Design review of a minibinder against an IS6 family transposase

The target is an IS6 family transposase from the TACK group of archaea, possibly just one domain of the protein. Its site combines strands bearing hydrophobic side chains with loops bearing many charged ones.

Target sequence: MKIVLESRYRRCIAIDETKLKVKKTVVYVWSAVDVDSSELLVLEASYGRSCLNKLKFIKKVLKLCLNKPKIIVDRSP

Starting binder, 87 residues: MEEEIKKEIAKKLEDFKKQFKIKKERLKELGGEEAKMVIKFADRILEKIEARAKNKDLRSLKSAYSTALDLMNLLIFIIKALEEEEQ

Co-folded model of the target and the binder:
Amino acid sequence: MKIVLESRYRRCIAIDETKLKVKKTVVYVWSAVDVDSSELLVLEASYGRSCLNKLKFIKKVLKLCLNKPKIIVDRSP
Amino acid sequence: MEEEIKKEIAKKLEDFKKQFKIKKERLKELGGEEAKMVIKFADRILEKIEARAKNKDLRSLKSAYSTALDLMNLLIFIIKALEEEEQ
């Protein structure tokens, strides 16, 4: 039996980019939180932080939304 | 039918916790400050997973398991990165 999260109306999504140094390699951790429910929607790692990486992550988040939510993006140094 | 799905998700969450402990032990073996930081981060996310799962309704359980899958994938990614640097 496949477990699937249902899409919901979401007013505002906070997206965070966190940099993790793993010895000589840098890993970027992306998280998306529904501001109203405090629900952690998506958590993902990547080696890059390009526009393509960001767009791919946002597309995953939007699949969990019935609407176009307000997106707040915060970047960690 | 809903109760059967809840029972299945609860079982998957228990299986996840076993795998999570295994991945933490692997991170400890790899060692270093980086592994300690990852373990600390992962433990904080586990707390969120467990808090959500306490609600026991279907939606909360699905949400908890979705986060658990993401966390497992993250740990696998980081462990591979650490292992590749040791080669």
């Amino acid at each position: 039996m496949k477990i699937v999260l249902e899409s919901r109306y979401r007013r505002c999504i906070a997206i965070d980019e966190t940099k993790l140094k793993v010895k000589k390699t840098v890993v970027y951790v992306w998280s998306a939180v529904d501001v109203d429910s405090s629900e952690l929607l998506v958590l993902e790692a990547s080696y890059g932080r390009s526009c393509l990486n960001k767009l791919k992550f946002i597309k995953k988040v939007l699949k969990l939304c019935l609407n176009k939510p307000k997106i707040i993006v915060d970047r960690s140094p | 039918m809903e109760e059967e799905i809840k029972k299945e998700i609860a079982k998957k969450l228990e299986d996840f916790k076993k795998q999570f402990k295994i991945k933490k032990e692997r991170l400890k073996e790899l060692g270093g400050e980086e592994a300690k930081m990852v373990i600390k981060f992962a433990d904080r996310i586990l707390e969120k997973i467990e808090a959500r799962a306490k609600n026991k309704d279907l939606r909360s359980l699905k949400s908890a398991y979705s986060t658990a899958l993401d966390l497992m994938n993250l740990l696998i990614f980081i462990i591979k990165a650490l292992e590749e640097e040791e080669q």

Every complex here is modeled and every outcome predicted, with nothing measured. The binder has three helices: the first meets the target's N-terminus, and the other two lie against its strands and loops. Each mutant is compared with the template, the best design so far, beginning with the starting binder. Edited residues always belong to the binder.

The first mutant is Arg52 to Ala, and the predicted verdict is weaker binding. Arginine reaches from helix 2 to the target's Glu39, whereas alanine holds no lasting contact. Binder Ser63 also loses its hydrogen bond to that glutamate, so a long side chain may help organize this patch.

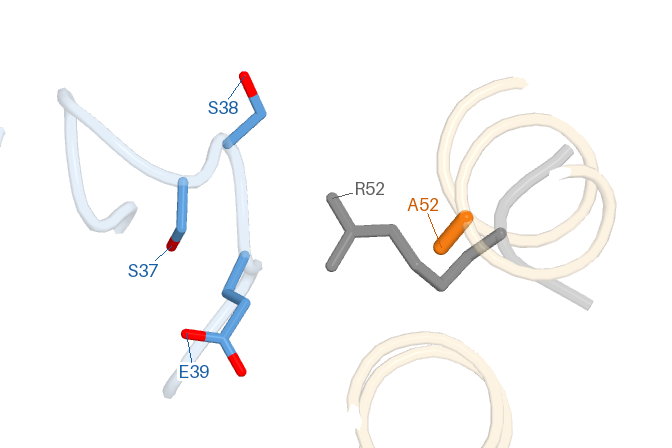
Arg52 to Ala beside the target's Ser37, Ser38 and Glu39, with the old side chain gray, the new one orange and target residues blue. Throughout, dashed lines are the polar contacts of just the one model drawn; the text counts only contacts that most of the models share.

For the Phe77 to Val mutant, predicted binding is weaker than the template's. The ring on helix 3 covers the target's Val27, Ala45, Ser46 and Tyr47, of which valine keeps only Tyr47. Valine is hydrophobic but apparently too small for this surface.

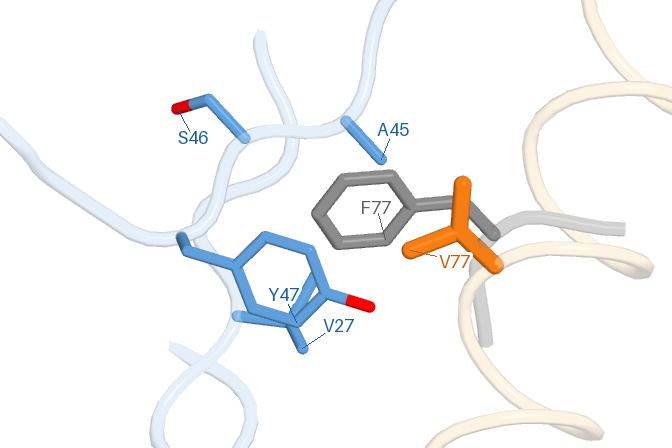
Phe77 to Val with the target's Val27, Ala45, Ser46 and Tyr47.

Together, Arg52 to Gln and Lys62 to Ile greatly weaken predicted binding. In the template, Arg52 rests against the target's Glu39, and Lys62, on helix 3, against its Ile3. The mutant yields no reliable binding arrangement, so contacts cannot explain the loss or divide it between the edits.

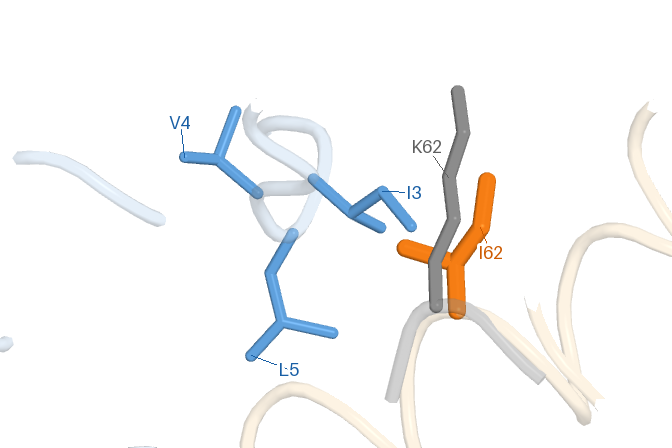
Lys62 to Ile with the target's Ile3, Val4 and Leu5.

With Leu71 to Lys, the binder is expected to fall far short of the template. This helix 3 leucine only grazes the target's Leu43, yet the mutant cannot be placed with confidence. Lysine may bring a charge into greasy surroundings or disturb the binder's own packing.

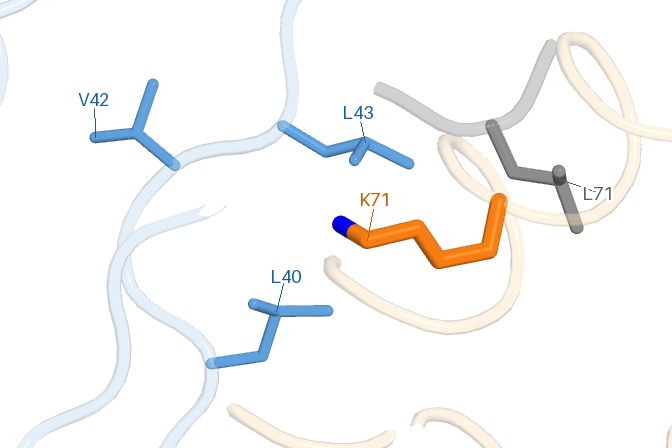
Leu71 to Lys with the target's Leu40, Val42 and Leu43.

I read Ile45 to Asp as a loss for predicted binding. Isoleucine on helix 2 lies against the target's Leu40, and with aspartate the docking becomes uncertain. A carboxylate is probably costly to bury against leucine.

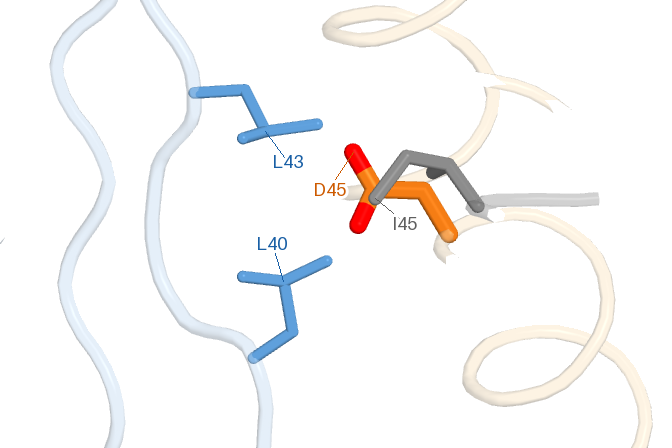
Ile45 to Asp with the target's Leu40 and Leu43.

Per the model, Ile5 to Ala combined with Ile78 to Val lowers affinity. On helix 1, alanine still meets the target's Met1, as isoleucine does. On helix 3, valine gives up isoleucine's contact with the target's Val22, and elsewhere binder Lys12 leaves the target's Ile3. Thinner hydrophobic coverage is a plausible cause, though neither edit is tested alone.

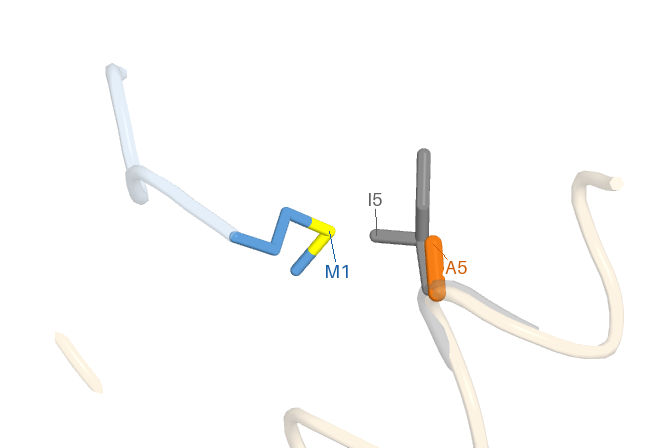
Ile5 to Ala with the target's Met1.

The predicted verdict on Phe41 to Met is improved binding. Phenylalanine on helix 2 contacts the target's Leu43, while methionine just brushes its Val29. Other contacts shift, with more lost than gained, so they do not explain the result; a flexible side chain may simply fit more easily. This mutant becomes the template.

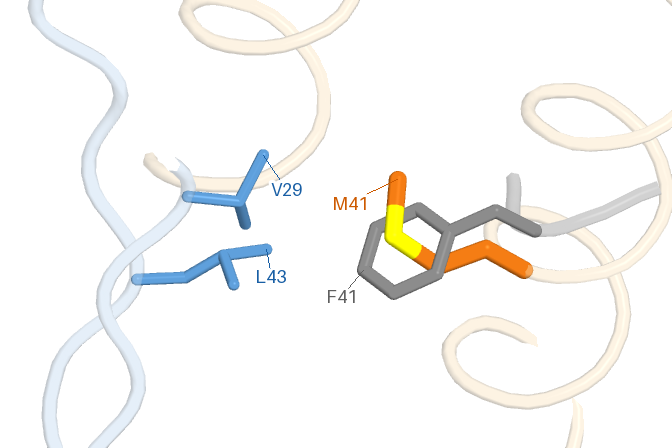
Phe41 to Met with the target's Val29 and Leu43.

The Arg59 to Tyr mutant has far stronger predicted binding than the template. Arginine on helix 3 sits near the like charges of the target's Arg8 and Arg10. Tyrosine lies against the target's Leu5, Glu6, Arg8 and Glu39 and hydrogen bonds to its Arg10 and Glu39. Binder Lys62 and Ser63 also reach the target's Leu5, and Lys62 gains a salt bridge to its Glu6. The edit appears to replace repulsion with a broad ring and a useful hydroxyl, and it is carried forward.

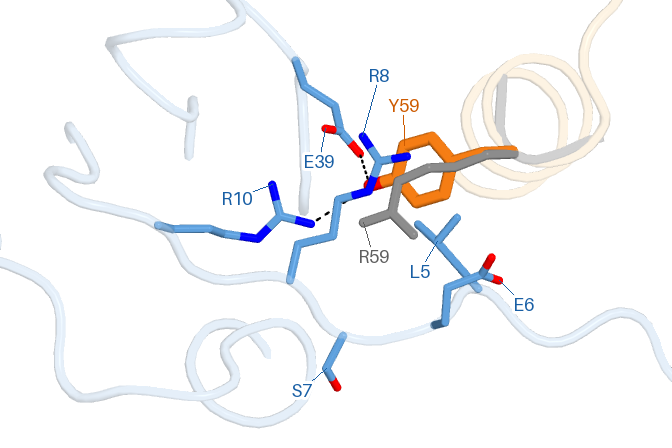
Arg59 to Tyr with the target's Leu5, Glu6, Arg8, Arg10 and Glu39.

Asp70 to Val sharply weakens predicted binding. Both side chains touch the target's Leu43 from helix 3, but only aspartate hydrogen bonds to its backbone. Binder Tyr59 and Lys62 lose hydrogen bonds too. The exposed backbone of this strand seems to need a polar partner, despite the greasy side chains around it.

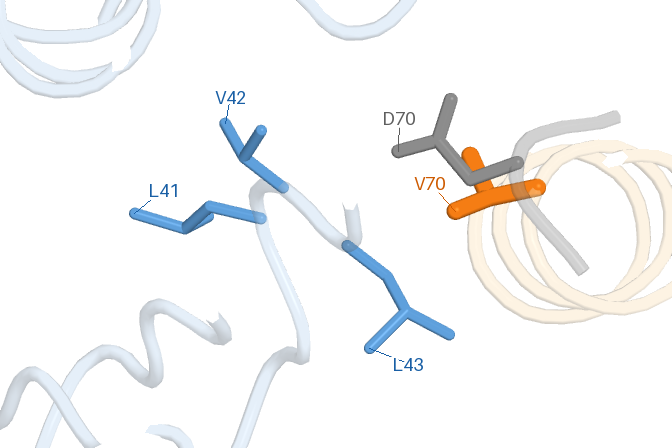
Asp70 to Val with the target's Leu41, Val42 and Leu43.

With Arg52 to Met, the binder is expected to track the template closely. Here arginine hydrogen bonds to the backbone of the target's Ser37 and leans on its Glu39, while methionine only skims Glu39. Given alanine's earlier loss, length may matter more than charge, though the glutamine mutant's second edit keeps it from testing this. The template retains arginine.

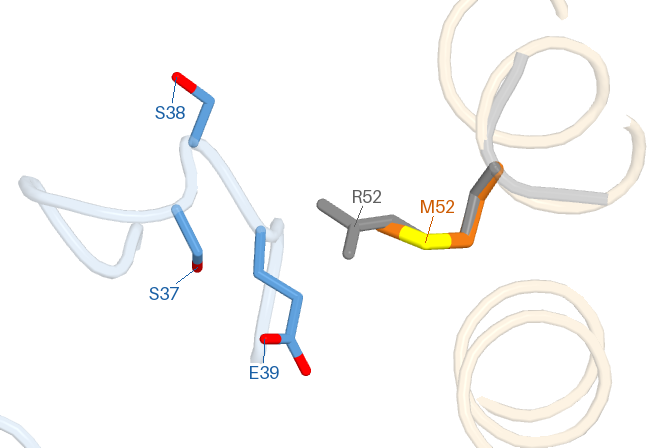
Arg52 to Met with the target's Ser37, Ser38 and Glu39.

To my eye, Lys62 to Gly is a large loss for predicted binding. Lysine lies along the target's Ile3 and Leu5, hydrogen bonds to its Val4 backbone and forms a salt bridge with its Glu6. Glycine leaves only faint contact with the two hydrophobic residues and may also loosen the helix. Lysine's carbon chain and charged tip both seem useful here.

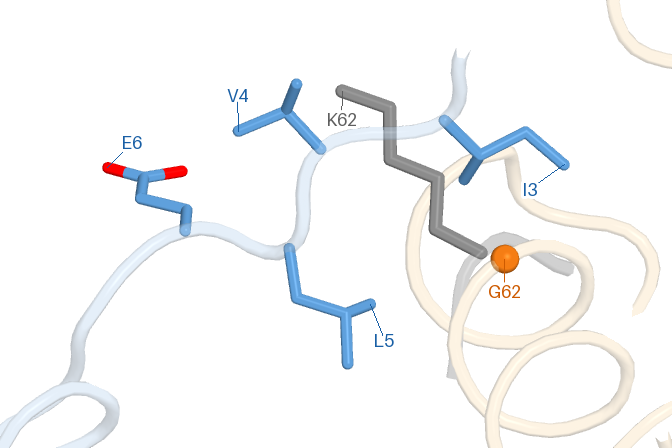
Lys62 to Gly with the target's Ile3, Val4, Leu5 and Glu6.

The model suggests that Lys12 to Ser with Tyr59 to Ile greatly lowers affinity. On helix 1, lysine's contact with the target's Ile3 gives way to serine's slight touch on its Met1. Isoleucine loses tyrosine's hydrogen bonds and scarcely reaches the target's Glu6 and Arg8. Both edits thin the contact with the target's N-terminal loop, so either could be responsible.

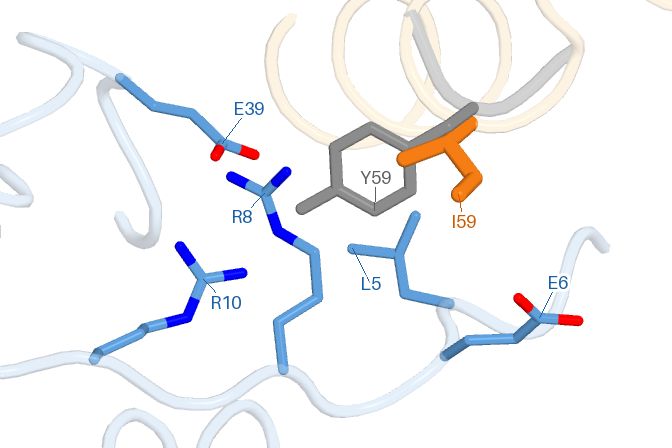
Tyr59 to Ile with the target's Leu5, Glu6, Arg8, Arg10 and Glu39.

For Ile45 to Lys with Leu74 to Arg, the predicted verdict is much worse binding. In the template, Ile45 covers the target's Leu40 and Leu43, and Leu74, on helix 3, covers its Val29, Leu43 and Ala45. No dependable pose emerges for the mutant. Charge in this hydrophobic center is the likely problem, consistent with Ile45 to Asp, although the edits cannot be separated.

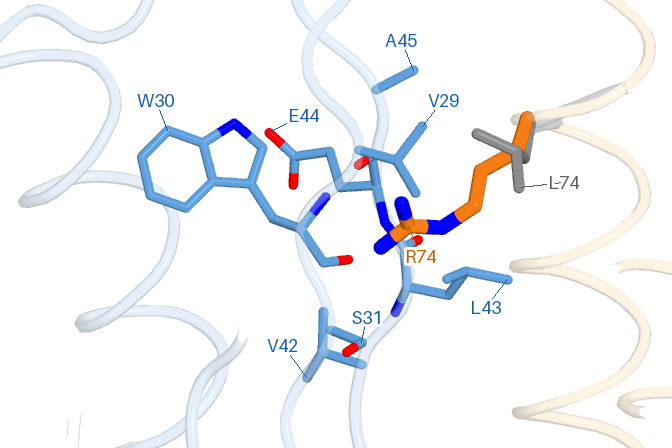
Leu74 to Arg, laid onto the template's pose, with the target's Val29, Leu43 and Ala45.

The Glu86 to Asn mutant has predicted binding on par with the template's. Glutamate, at the end of helix 3, has no persistent contact in this template, while asparagine hydrogen bonds to the target's Lys23. Such a peripheral bond probably competes with water and adds little. Glutamate stays.

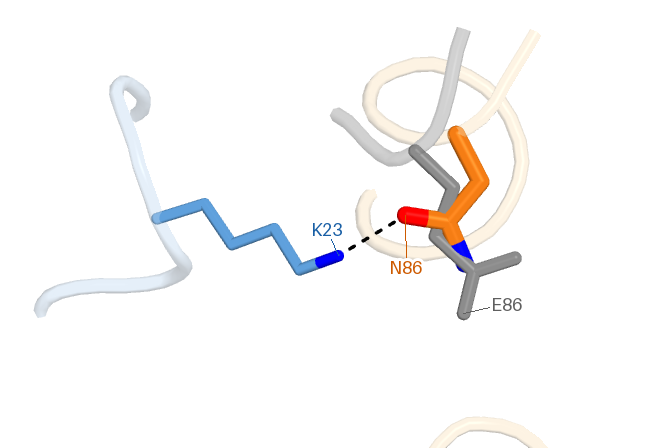
Glu86 to Asn with the target's Lys23.

Tyr59 to Asp greatly weakens predicted binding. Aspartate forms a salt bridge with the target's Arg8, but gives up tyrosine's packing and hydrogen bonds and sits near the like charge of the target's Glu6. Binder Lys62 also loses much of its hold on the loop. This patch carries both charges, which may be why a neutral, polar ring suits it better than arginine or aspartate.

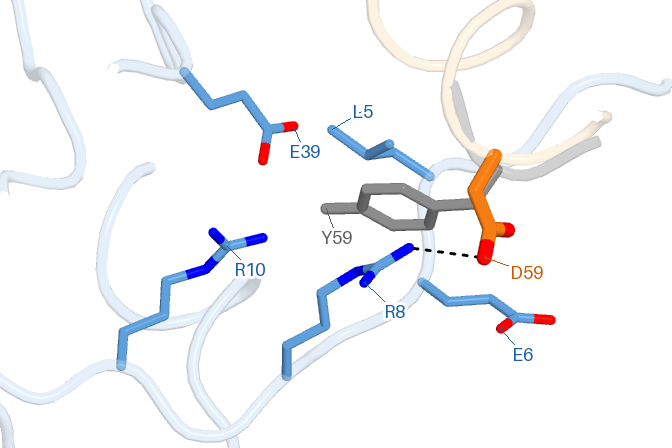
Tyr59 to Asp with the target's Leu5, Glu6, Arg8, Arg10 and Glu39.

With Glu34 to Asp and Lys48 to Arg, both on helix 2, the binder is expected to outbind the template. Where glutamate only brushes the target's Lys21, Val22 and Lys23, aspartate settles against the latter two and hydrogen bonds to the Lys23 backbone. Where lysine has no regular partner, arginine hydrogen bonds to the backbone of the target's Ser38 and rests on its Leu40. Binder Met41 also gains packing against the target's Leu20 and Val29. Helix 2 seems better anchored, though neither edit can take sole credit, and both are carried forward.

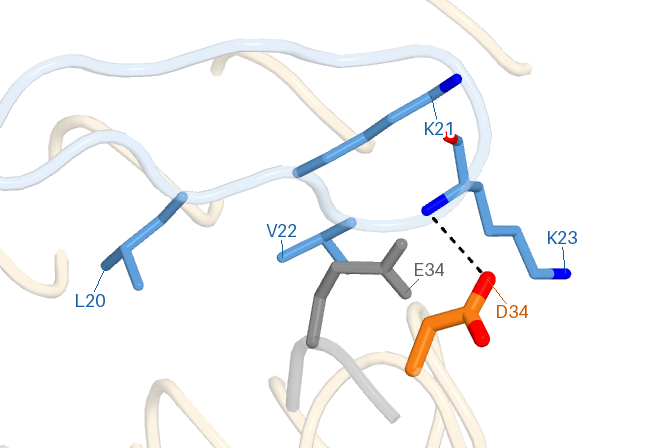
Glu34 to Asp with the target's Leu20, Lys21, Val22 and Lys23.

I count Gly31 to Ala as a large loss for predicted binding. Glycine, at the end of helix 1, lightly touches the target's Val22 and Lys23, and alanine only the former. The pose shifts: helix 2 gains hydrophobic contacts, but binder Ile5, Ile9 and Lys12 leave the target's Met1 and Ile3. The turn may need a backbone shape that glycine adopts more readily.

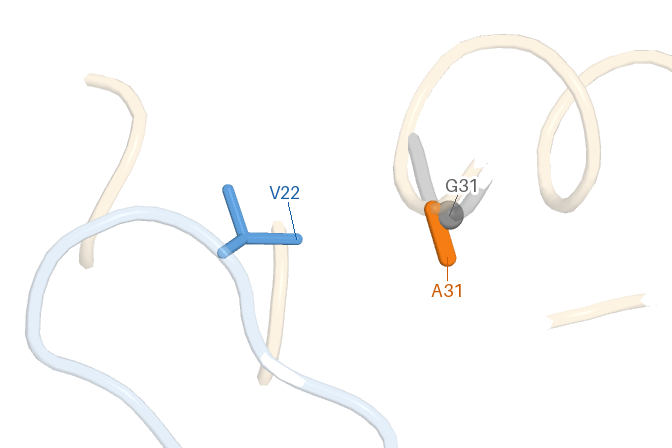
Gly31 to Ala with the target's Val22, the old binder laid onto the new pose.

The best design overall carries Glu34 to Asp, Phe41 to Met, Lys48 to Arg and Arg59 to Tyr. Its interface is confidently modeled, and its predicted binding is far better than the starting binder's.

Final binder: MEEEIKKEIAKKLEDFKKQFKIKKERLKELGGEDAKMVIKMADRILERIEARAKNKDLYSLKSAYSTALDLMNLLIFIIKALEEEEQ

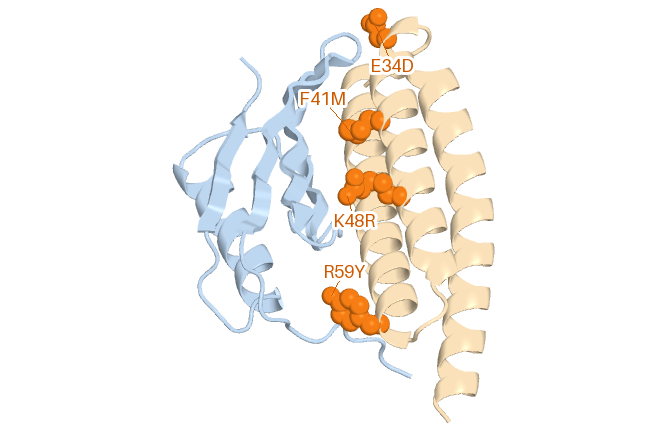
The final complex, with the target pale blue, the binder pale orange and side chains that differ from the start as orange spheres.

Against this target, the predictions favor a hydrophobic center with well-placed polar anchors. Binder Ile45, Leu71 and Leu74 cover the surface around the target's Leu43, with flexible methionine preferred to phenylalanine at 41 and a broad ring preferred to valine at 77. At the target's N-terminal loop, they favor tyrosine at binder position 59 and lysine at 62. They also favor Asp70 against the strand backbone, Asp34 and Arg48 as a pair, a long side chain at 52 and glycine at 31. They disfavor charges in the hydrophobic center, a charge of either sign at 59, trimming side chains that cover the target, and trading the backbone hydrogen bond at 70 for a purely greasy contact.